# Side-chain swaps in a minibinder against an Arc-like domain protein

The target is an Arc-like DNA binding domain-containing protein from Lactobacillaceae, and the sequence used here may be just one domain of it.

Target sequence: MTQDEKMTSFLFRLSKDLKQKLEKRAQLENKSVNATLQEIVSVTLKDPPKQVEQGSLEQRNFLGHKVAGKEIDQINGLVSIKGIYYRYLIEGNQLVNENIDYIVIEAVGNIITLRPLTT

The binder is a helical miniprotein of 69 residues.

Starting design: SDAQVQQRALNYIRTAEEYLENPGDPEEARRLVRLFKRYIRQFKRSGRVSPEMIRRLEEALARLERLAQ

Folding the sequences together gives this model.
Amino acid sequence: MTQDEKMTSFLFRLSKDLKQKLEKRAQLENKSVNATLQEIVSVTLKDPPKQVEQGSLEQRNFLGHKVAGKEIDQINGLVSIKGIYYRYLIEGNQLVNENIDYIVIEAVGNIITLRPLTT
Amino acid sequence: SDAQVQQRALNYIRTAEEYLENPGDPEEARRLVRLFKRYIRQFKRSGRVSPEMIRRLEEALARLERLAQ
């Protein structure tokens, strides 16, 4: 049966490394990058959620993940974890110290809360 | 510095606004409301965030609260 024909678009941010992997797969399969991405998403969404525990950051077991303070983009309010960008909150509303590490202590949707790891 | 604290408050506003564009279910929104209430209180207690920025944070919270109902 045919699917809805309406198309939509959105901005998708990804790491340079992930983009290169996607481009390489598209080349190997003789497909456009766009078609490759659509197929990957379509196939993945056919199956019920399995080992992507609960489908959110907390469900993907990102709790306890360590982030270097230098890797936090304080200007844009973003942090990259494994090539994916997340909005963040800092426990206690402390300013980012680039000389320490942080740990993910909470995730709600795609928003994570970071706790500074100090002495 | 005060400029860095203002930038963080702005980023929290952006975080709420981005969530509002593609929200989850009401229970998820209620969790965010609790988080943002706590952080706004902390921004107020610091004394380092302008009344205008506090107002903007509270407006973002009100929008989240409507989703949480």
């Amino acid at each position: 049966m045919t699917q809805d024909e309406k198309m939509t678009s959105f901005l998708f941010r990804l790491s340079k490394d992930l983009k290169q992997k996607l481009e390489k797969r598209a080349q190997l399969e003789n497909k456009s990058v766009n078609a490759t991405l659509q197929e990957i998403v379509s196939v993945t969404l056919k199956d019920p959620p399995k080992q992507v525990e609960q489908g959110s950051l907390e469900q993907r077991n990102f709790l306890g993940h360590k982030v270097a303070g230098k890797e936090i983009d304080q200007i844009n309010g973003l942090v990259s974890i494994k090539g994916i960008y997340y909005r963040y909150l800092i426990e206690g509303n402390q300013l980012v110290n680039e000389n320490i590490d942080y740990i993910v202590i909470e995730a709600v949707g795609n928003i994570i809360t970071l706790r500074p790891l100090t002495t | 510095s005060d400029a860095q604290v203002q930038q963080r408050a702005l980023n929290y506003i952006r975080t709420a606004e981005e969530y509002l564009e593609n929200p989850g279910d009401p229970e998820e929104a209620r969790r965010l409301v609790r988080l943002f209430k706590r952080y706004i209180r902390q921004f107020k207690r610091s004394g380092r965030v302008s009344p205008e920025m506090i107002r903007r944070l509270e407006e973002a919270l009100a929008r989240l609260e409507r989703l949480a109902q």

The site consists of strands and their adjoining loops. The target's strands offer hydrophobic side chains, including L89, V108 and I111, along with the charged R87 and E106. Its loops expose backbone groups for hydrogen bonding at Q74 and I75, at N93 and Q94, and at G109. The binder covers this surface with its first and second helices.

All structures and outcomes here are computed, so every statement about binding rests on a prediction and none on a measurement. Each mutant is built from the best design so far, called the reference, and is compared with it.

## 1. Q42L

Carrying Q42L, the modelled complex appears more stable than that of the starting design. Binder Q42, on helix 2, lies against the target's loop residues G92 and N93, and leucine keeps the same partners. The glutamine amide makes no hydrogen bond to the target, so a nonpolar side chain of similar size probably covers the loop with less cost in shedding water. Elsewhere, binder R8 loses its packing against target N93, and binder F36 draws away from target L89. Q42L is carried forward in the new reference.

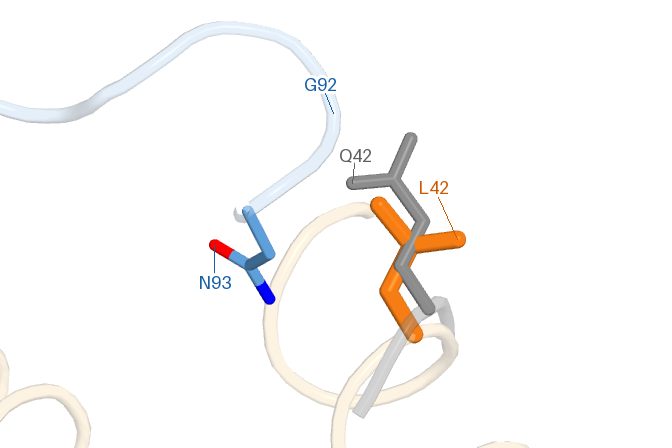
Q42L beside target G92 and N93, with the old side chain in gray, the new one in orange and the target's residues in blue. In every panel, a dashed line is a polar contact in that particular model; some don't hold up in repeat predictions, and the text doesn't count them.

## 2. Y39I

Following Y39I, the binder is predicted to bind far more weakly. In the reference, Y39 extends from helix 2 to target L89, I90 and N93. It hydrogen bonds to the backbone of target I90, while its own backbone bonds to target N93. The isoleucine mutant cannot be placed reliably on the target, so there are no new contacts to read. A shorter side chain branched at the beta carbon may fail to span the space that the ring fills.

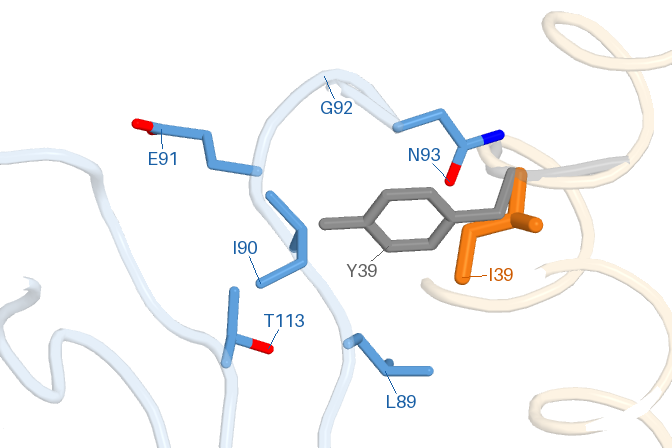
Y39I laid onto the reference pose, with target L89, I90 and N93.

## 3. F43Y

The F43Y mutant is expected to bind the target worse. Binder F43, on helix 2, rests against target N93, and so does the tyrosine. Binder R8 and F36 even recover their packing against target N93 and L89, respectively. The contacts do not explain the loss, although the added hydroxyl finds no hydrogen-bond partner on the target.

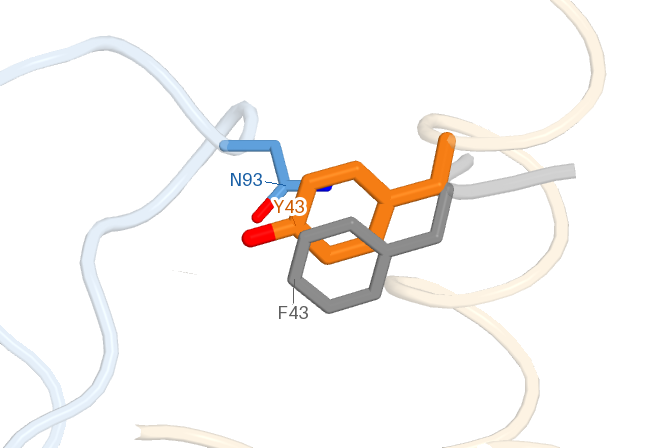
F43Y next to target N93.

## 4. E18K

With E18K, the computed complex appears far less stable than the reference. Binder E18, on helix 1, lies along target R87 and forms a salt bridge with it. Lysine reverses the charge, and no dependable bound arrangement emerges. Repulsion between the new positive charge and the arginine is a likely cause.

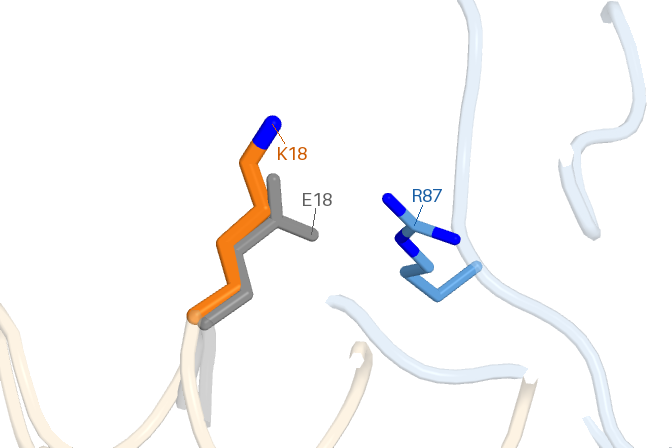
E18K superimposed on the reference pose, beside target R87.

## 5. L35H

After L35H, predicted binding is much weaker. Binder L35, on helix 2, contacts target L89 and E106. Histidine makes a hydrogen bond to E106 but gives up L89. Other contacts shift too: binder Y39 no longer touches target I90, and binder Y12 loses its hydrogen bond to target N93. The new polar bond seems poor compensation for hydrophobic packing against the strands.

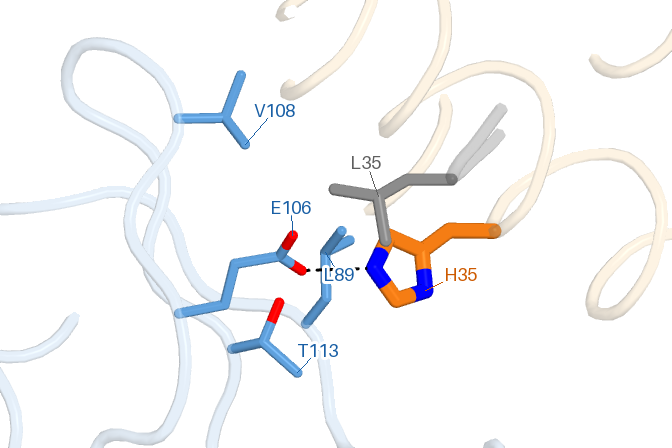
L35H among target L89, E106, V108 and T113.

## 6. Y39K

The Y39K mutant is predicted to bind about as well as the reference. Lysine retains the contact with target L89, the hydrogen bond to the backbone of target I90 and the bond from its own backbone to target N93, though it no longer packs against I90 or N93. Its long, flexible chain plausibly stands in for the ring, with the terminal amine serving as a donor in place of the hydroxyl. With no gain, the reference keeps Y39.

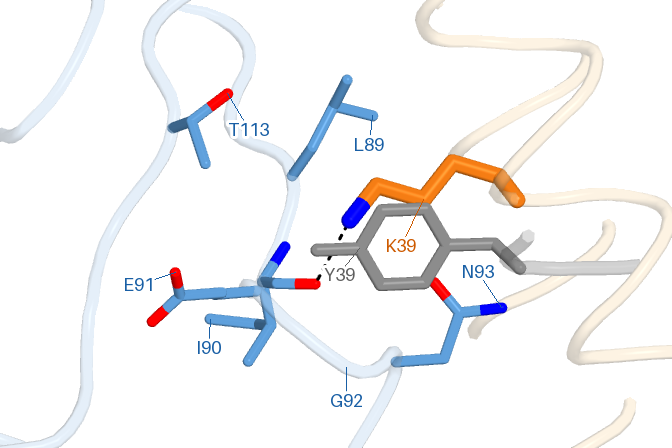
Y39K with the target segment from L89 to N93, and target T113.

## 7. Y39V

Carrying Y39V, the modelled complex looks much less stable than the reference. No trustworthy pose is found, so the fate of the contacts with target L89, I90 and N93 is unknown. Valine is short and beta-branched, like isoleucine. Set beside the tolerated lysine, these results suggest that reach and shape matter more here than hydrophobicity alone. Beta branching is also less comfortable in a helix.

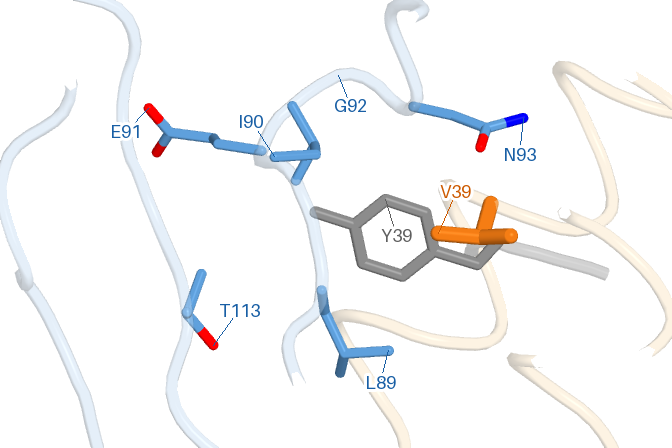
Y39V near target L89, I90 and N93.

## 8. L42Y

Following L42Y, the binder is expected to hold the target more weakly. Tyrosine meets target G92 and N93 just as leucine does. Binder R8 and F36 gain some packing, while binder Y12 loses its hydrogen bond to target N93. The larger, rigid ring may fit this loop less well, but the contacts alone do not settle the reason.

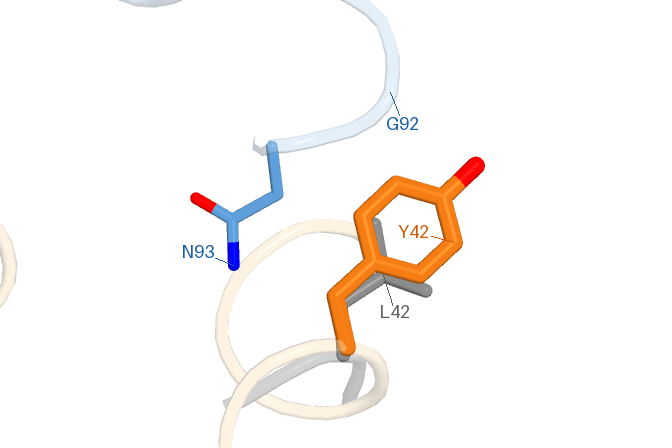
L42Y against target G92 and N93.

## 9. N11S

The N11S mutant binds the target worse in the prediction. Binder N11, on helix 1, hydrogen bonds to the backbone of target Q74 and I75 and sits against target G77. Serine only grazes target G77 and R87. Although still polar, it is probably too short to reach the backbone groups that the amide engages.

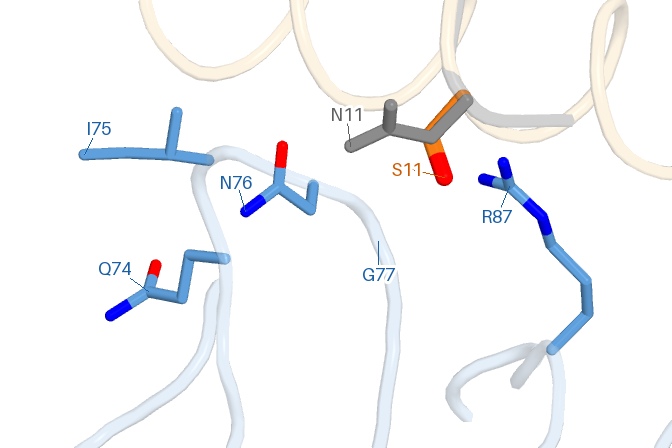
N11S with target Q74, I75, G77 and R87.

## 10. Y39E

With Y39E, the predicted complex appears far less stable than the reference. The mutant has no convincing placement to compare with tyrosine's hold on target L89, I90 and N93. Glutamate offers little nonpolar surface, and its carboxylate cannot donate a hydrogen bond to a backbone carbonyl. Its charge may also be unwelcome near target E91.

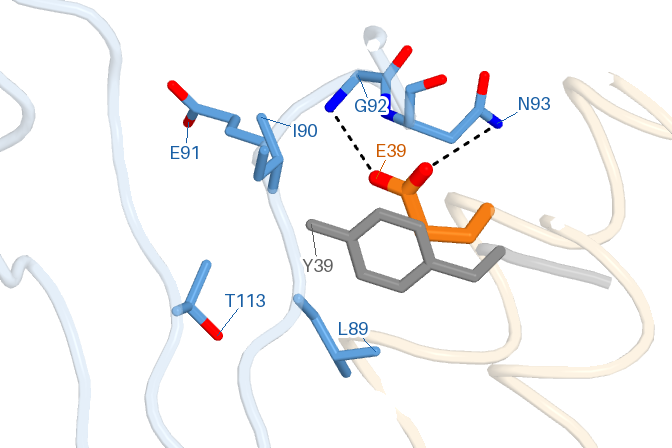
Y39E beside target L89, I90, E91 and N93.

## 11. E28D

After E28D, computed binding is far weaker. Binder E28, on helix 2, touches target V108 and hydrogen bonds to the backbone of target G109. Aspartate keeps the V108 contact but loses that bond, and the bond from binder Y12 to target N93 also disappears. Since the charge is unchanged, length is the likely issue: one methylene less leaves the carboxylate short of the loop.

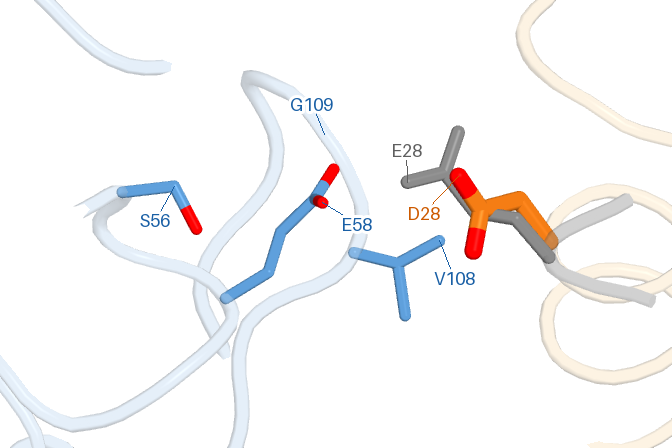
E28D with target S56, E58, V108 and G109.

## 12. N11L

The N11L mutant is predicted to bind far worse. Leucine lies against target N76 and G77, but its side chain cannot replace asparagine's hydrogen bonds to the backbone of target Q74 and I75. Serine offers polarity without the size, and leucine roughly the size without the polarity. Together they suggest that this position needs both.

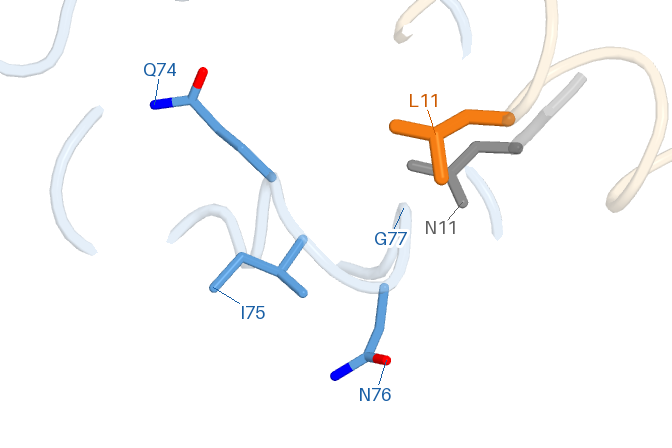
N11L alongside target Q74, I75, N76 and G77.

## 13. E18Y

Carrying E18Y, the modelled complex appears much less stable than the reference. Tyrosine stays against target R87 and also reaches target N110 and I111, while the salt bridge is lost. Touching more of the target evidently does not guarantee a better result. The bulky ring may sit awkwardly here, though this mutant alone cannot separate added bulk from lost charge.

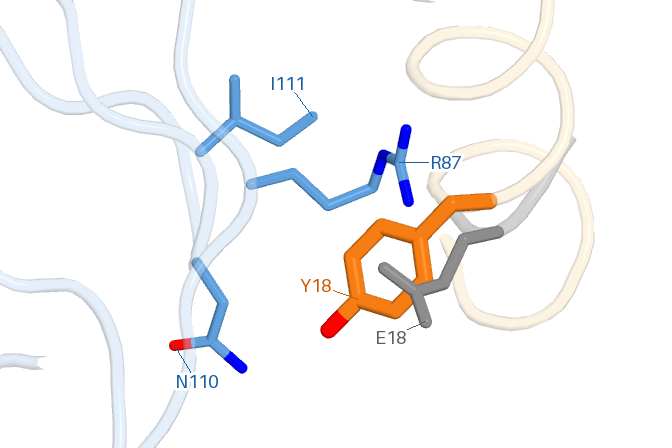
E18Y among target R87, N110 and I111.

## 14. L42A

Following L42A, the binder is expected to bind far more weakly. Alanine still touches target N93 but falls short of target G92, and binder Y12 again loses its bond to N93. Extra packing by binder R8 and F36 does not make up the difference. Leucine thus outperforms glutamine, tyrosine and alanine, which suggests that this loop suits a medium-sized nonpolar side chain.

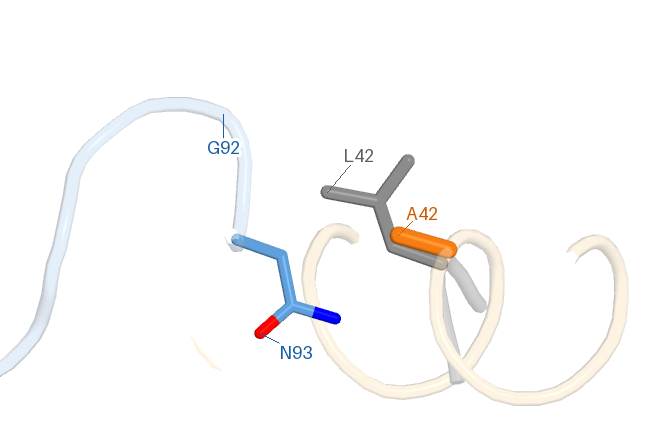
L42A next to target G92 and N93.

## 15. R8Q

The R8Q mutant is predicted to bind the target better. Binder R8, on helix 1, contacts target I90 and hydrogen bonds to the backbone of target N93 and Q94. Glutamine preserves those bonds and exchanges the I90 contact for one with target L95. A shorter, neutral side chain may do the same job while giving up less flexibility and avoiding a partly buried charge. R8Q joins Q42L in the new reference.

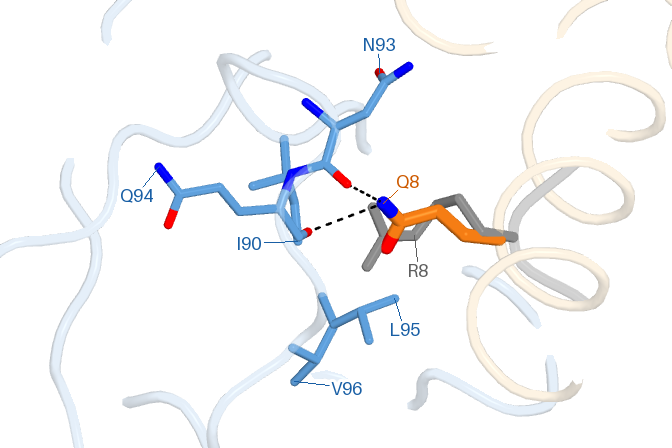
R8Q with target I90, N93, Q94 and L95.

## 16. Y39F

With Y39F, the computed complex appears about as stable as the reference. In this reference, binder Y39 lies against target L89, E91 and N93 and bonds to N93 through its backbone, but has no hydrogen bond to target I90. Phenylalanine keeps these contacts and adds packing against I90. The hydroxyl therefore seems dispensable in this background. The swap brings no clear gain and is not kept.

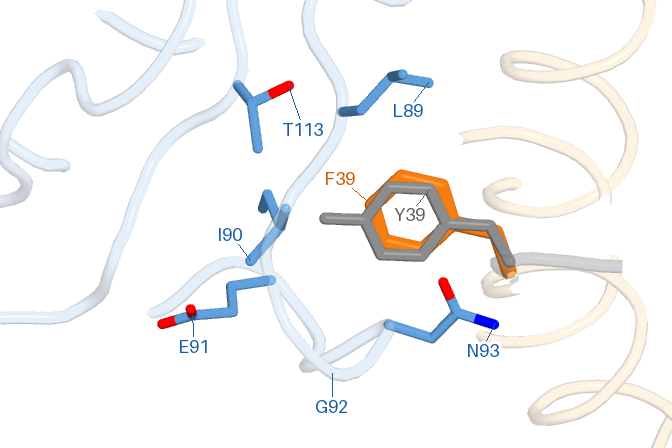
Y39F among target L89, I90, E91 and N93.

## 17. Q7V

After Q7V, modelled binding is much weaker. Binder Q7, on helix 1, hydrogen bonds to the backbone of target I75, whereas valine merely brushes target Q74, I75, G77 and Y88. The neighbours rearrange as well. Binder Q4 and Q8 find new hydrogen bonds, but Q8 loses its bond to target N93 and its contact with target L95, and binder N11 loses its bond to target Q74. Q7 may help hold this end of the helix in register with the target's loops.

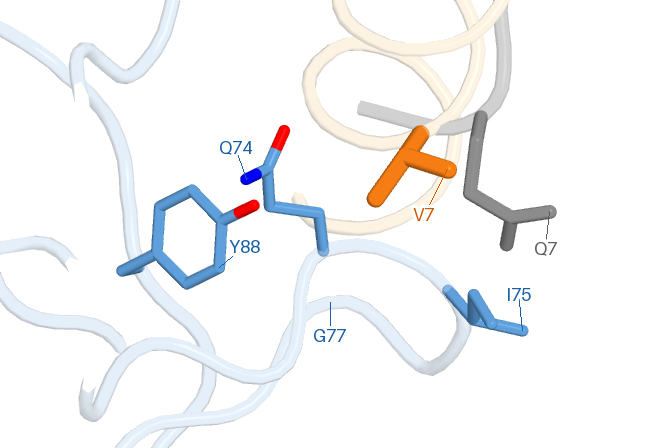
Q7V with the earlier binder laid onto the new pose, near target Q74, I75, G77 and Y88.

## 18. T15D

The T15D mutant is expected to bind far worse. Binder T15, on helix 1, nestles against target R87 and I111. An aspartate might seem a natural partner for the arginine, yet the mutant yields no reliable bound structure. One plausible reading is that the swap removes threonine's methyl group and forces a charge against the hydrophobic I111.

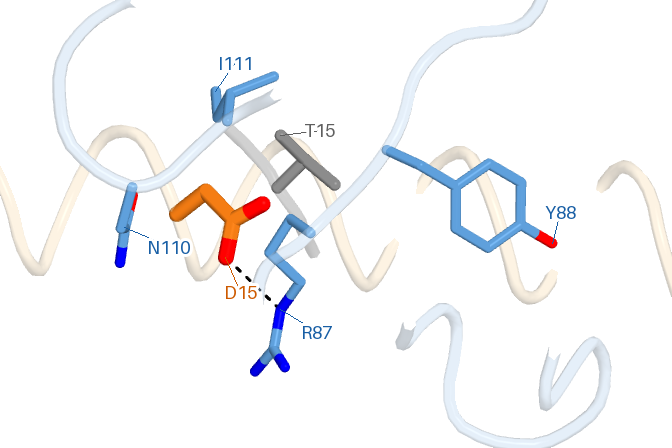
T15D with target R87, Y88, N110 and I111.

## 19. E18L

Carrying E18L, the predicted complex looks about as stable as the reference. Here binder E18 forms salt bridges with target R13 and R87, and leucine replaces them with simple packing against R87. Binder N11 and T15 gain hydrogen bonds to target R87, which may compensate. A negative charge is thus apparently optional, at least in this background, so the earlier losses with lysine and tyrosine may owe more to repulsion and bulk. The reference keeps E18.

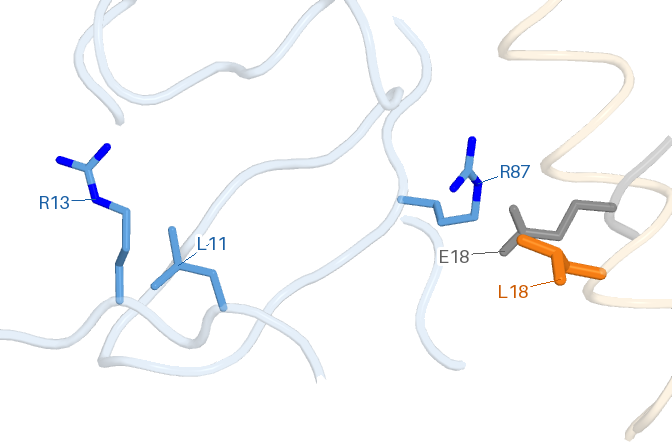
E18L beside target L11, R13 and R87.

## The final design

The best design overall is R8Q + Q42L. It is predicted to bind far better than the starting design, and its interface is modelled with confidence.

Final sequence: SDAQVQQQALNYIRTAEEYLENPGDPEEARRLVRLFKRYIRLFKRSGRVSPEMIRRLEEALARLERLAQ

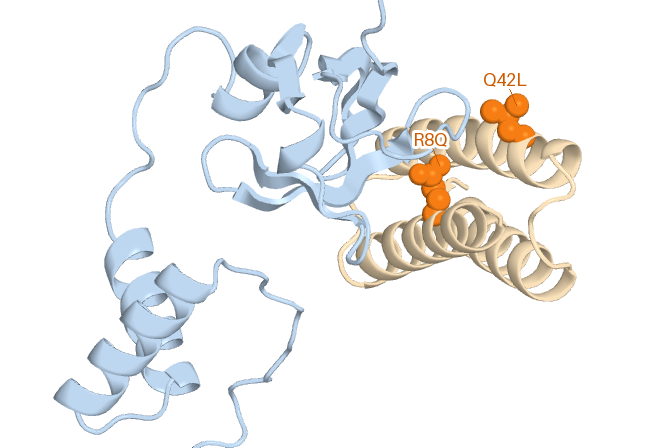
The whole final complex, with the target in pale blue, the binder in pale orange and the side chains changed by R8Q + Q42L as orange spheres.

## What this target wants from a binder

Along helix 1, the predictions favor amide side chains that reach the backbone of the target's loops: binder Q7 to target I75, binder Q8 to target N93 and Q94, and binder N11 to target Q74. They disfavor valine at position 7 and either serine or leucine at 11. Near target R87 and I111, they prefer threonine to aspartate at binder position 15. Position 18 accepts glutamate or leucine, while a positive lysine or a bulky tyrosine is costly.

Along helix 2, the predictions favor the full length of glutamate at position 28 to reach target G109, and leucine over histidine at 35 to cover target L89. Binder position 39 does best with an aromatic ring or the long chain of lysine, and poorly with beta-branched or acidic residues. Against target G92 and N93, the preferred residue at binder position 42 is a medium-sized, nonpolar leucine, with phenylalanine ahead of tyrosine next door at 43.

Overall, the predictions favor polar groups that reach the target's exposed backbone and nonpolar groups sized to the surface they cover. Avoid assuming that a conservative swap is harmless, or that an added contact is a gain.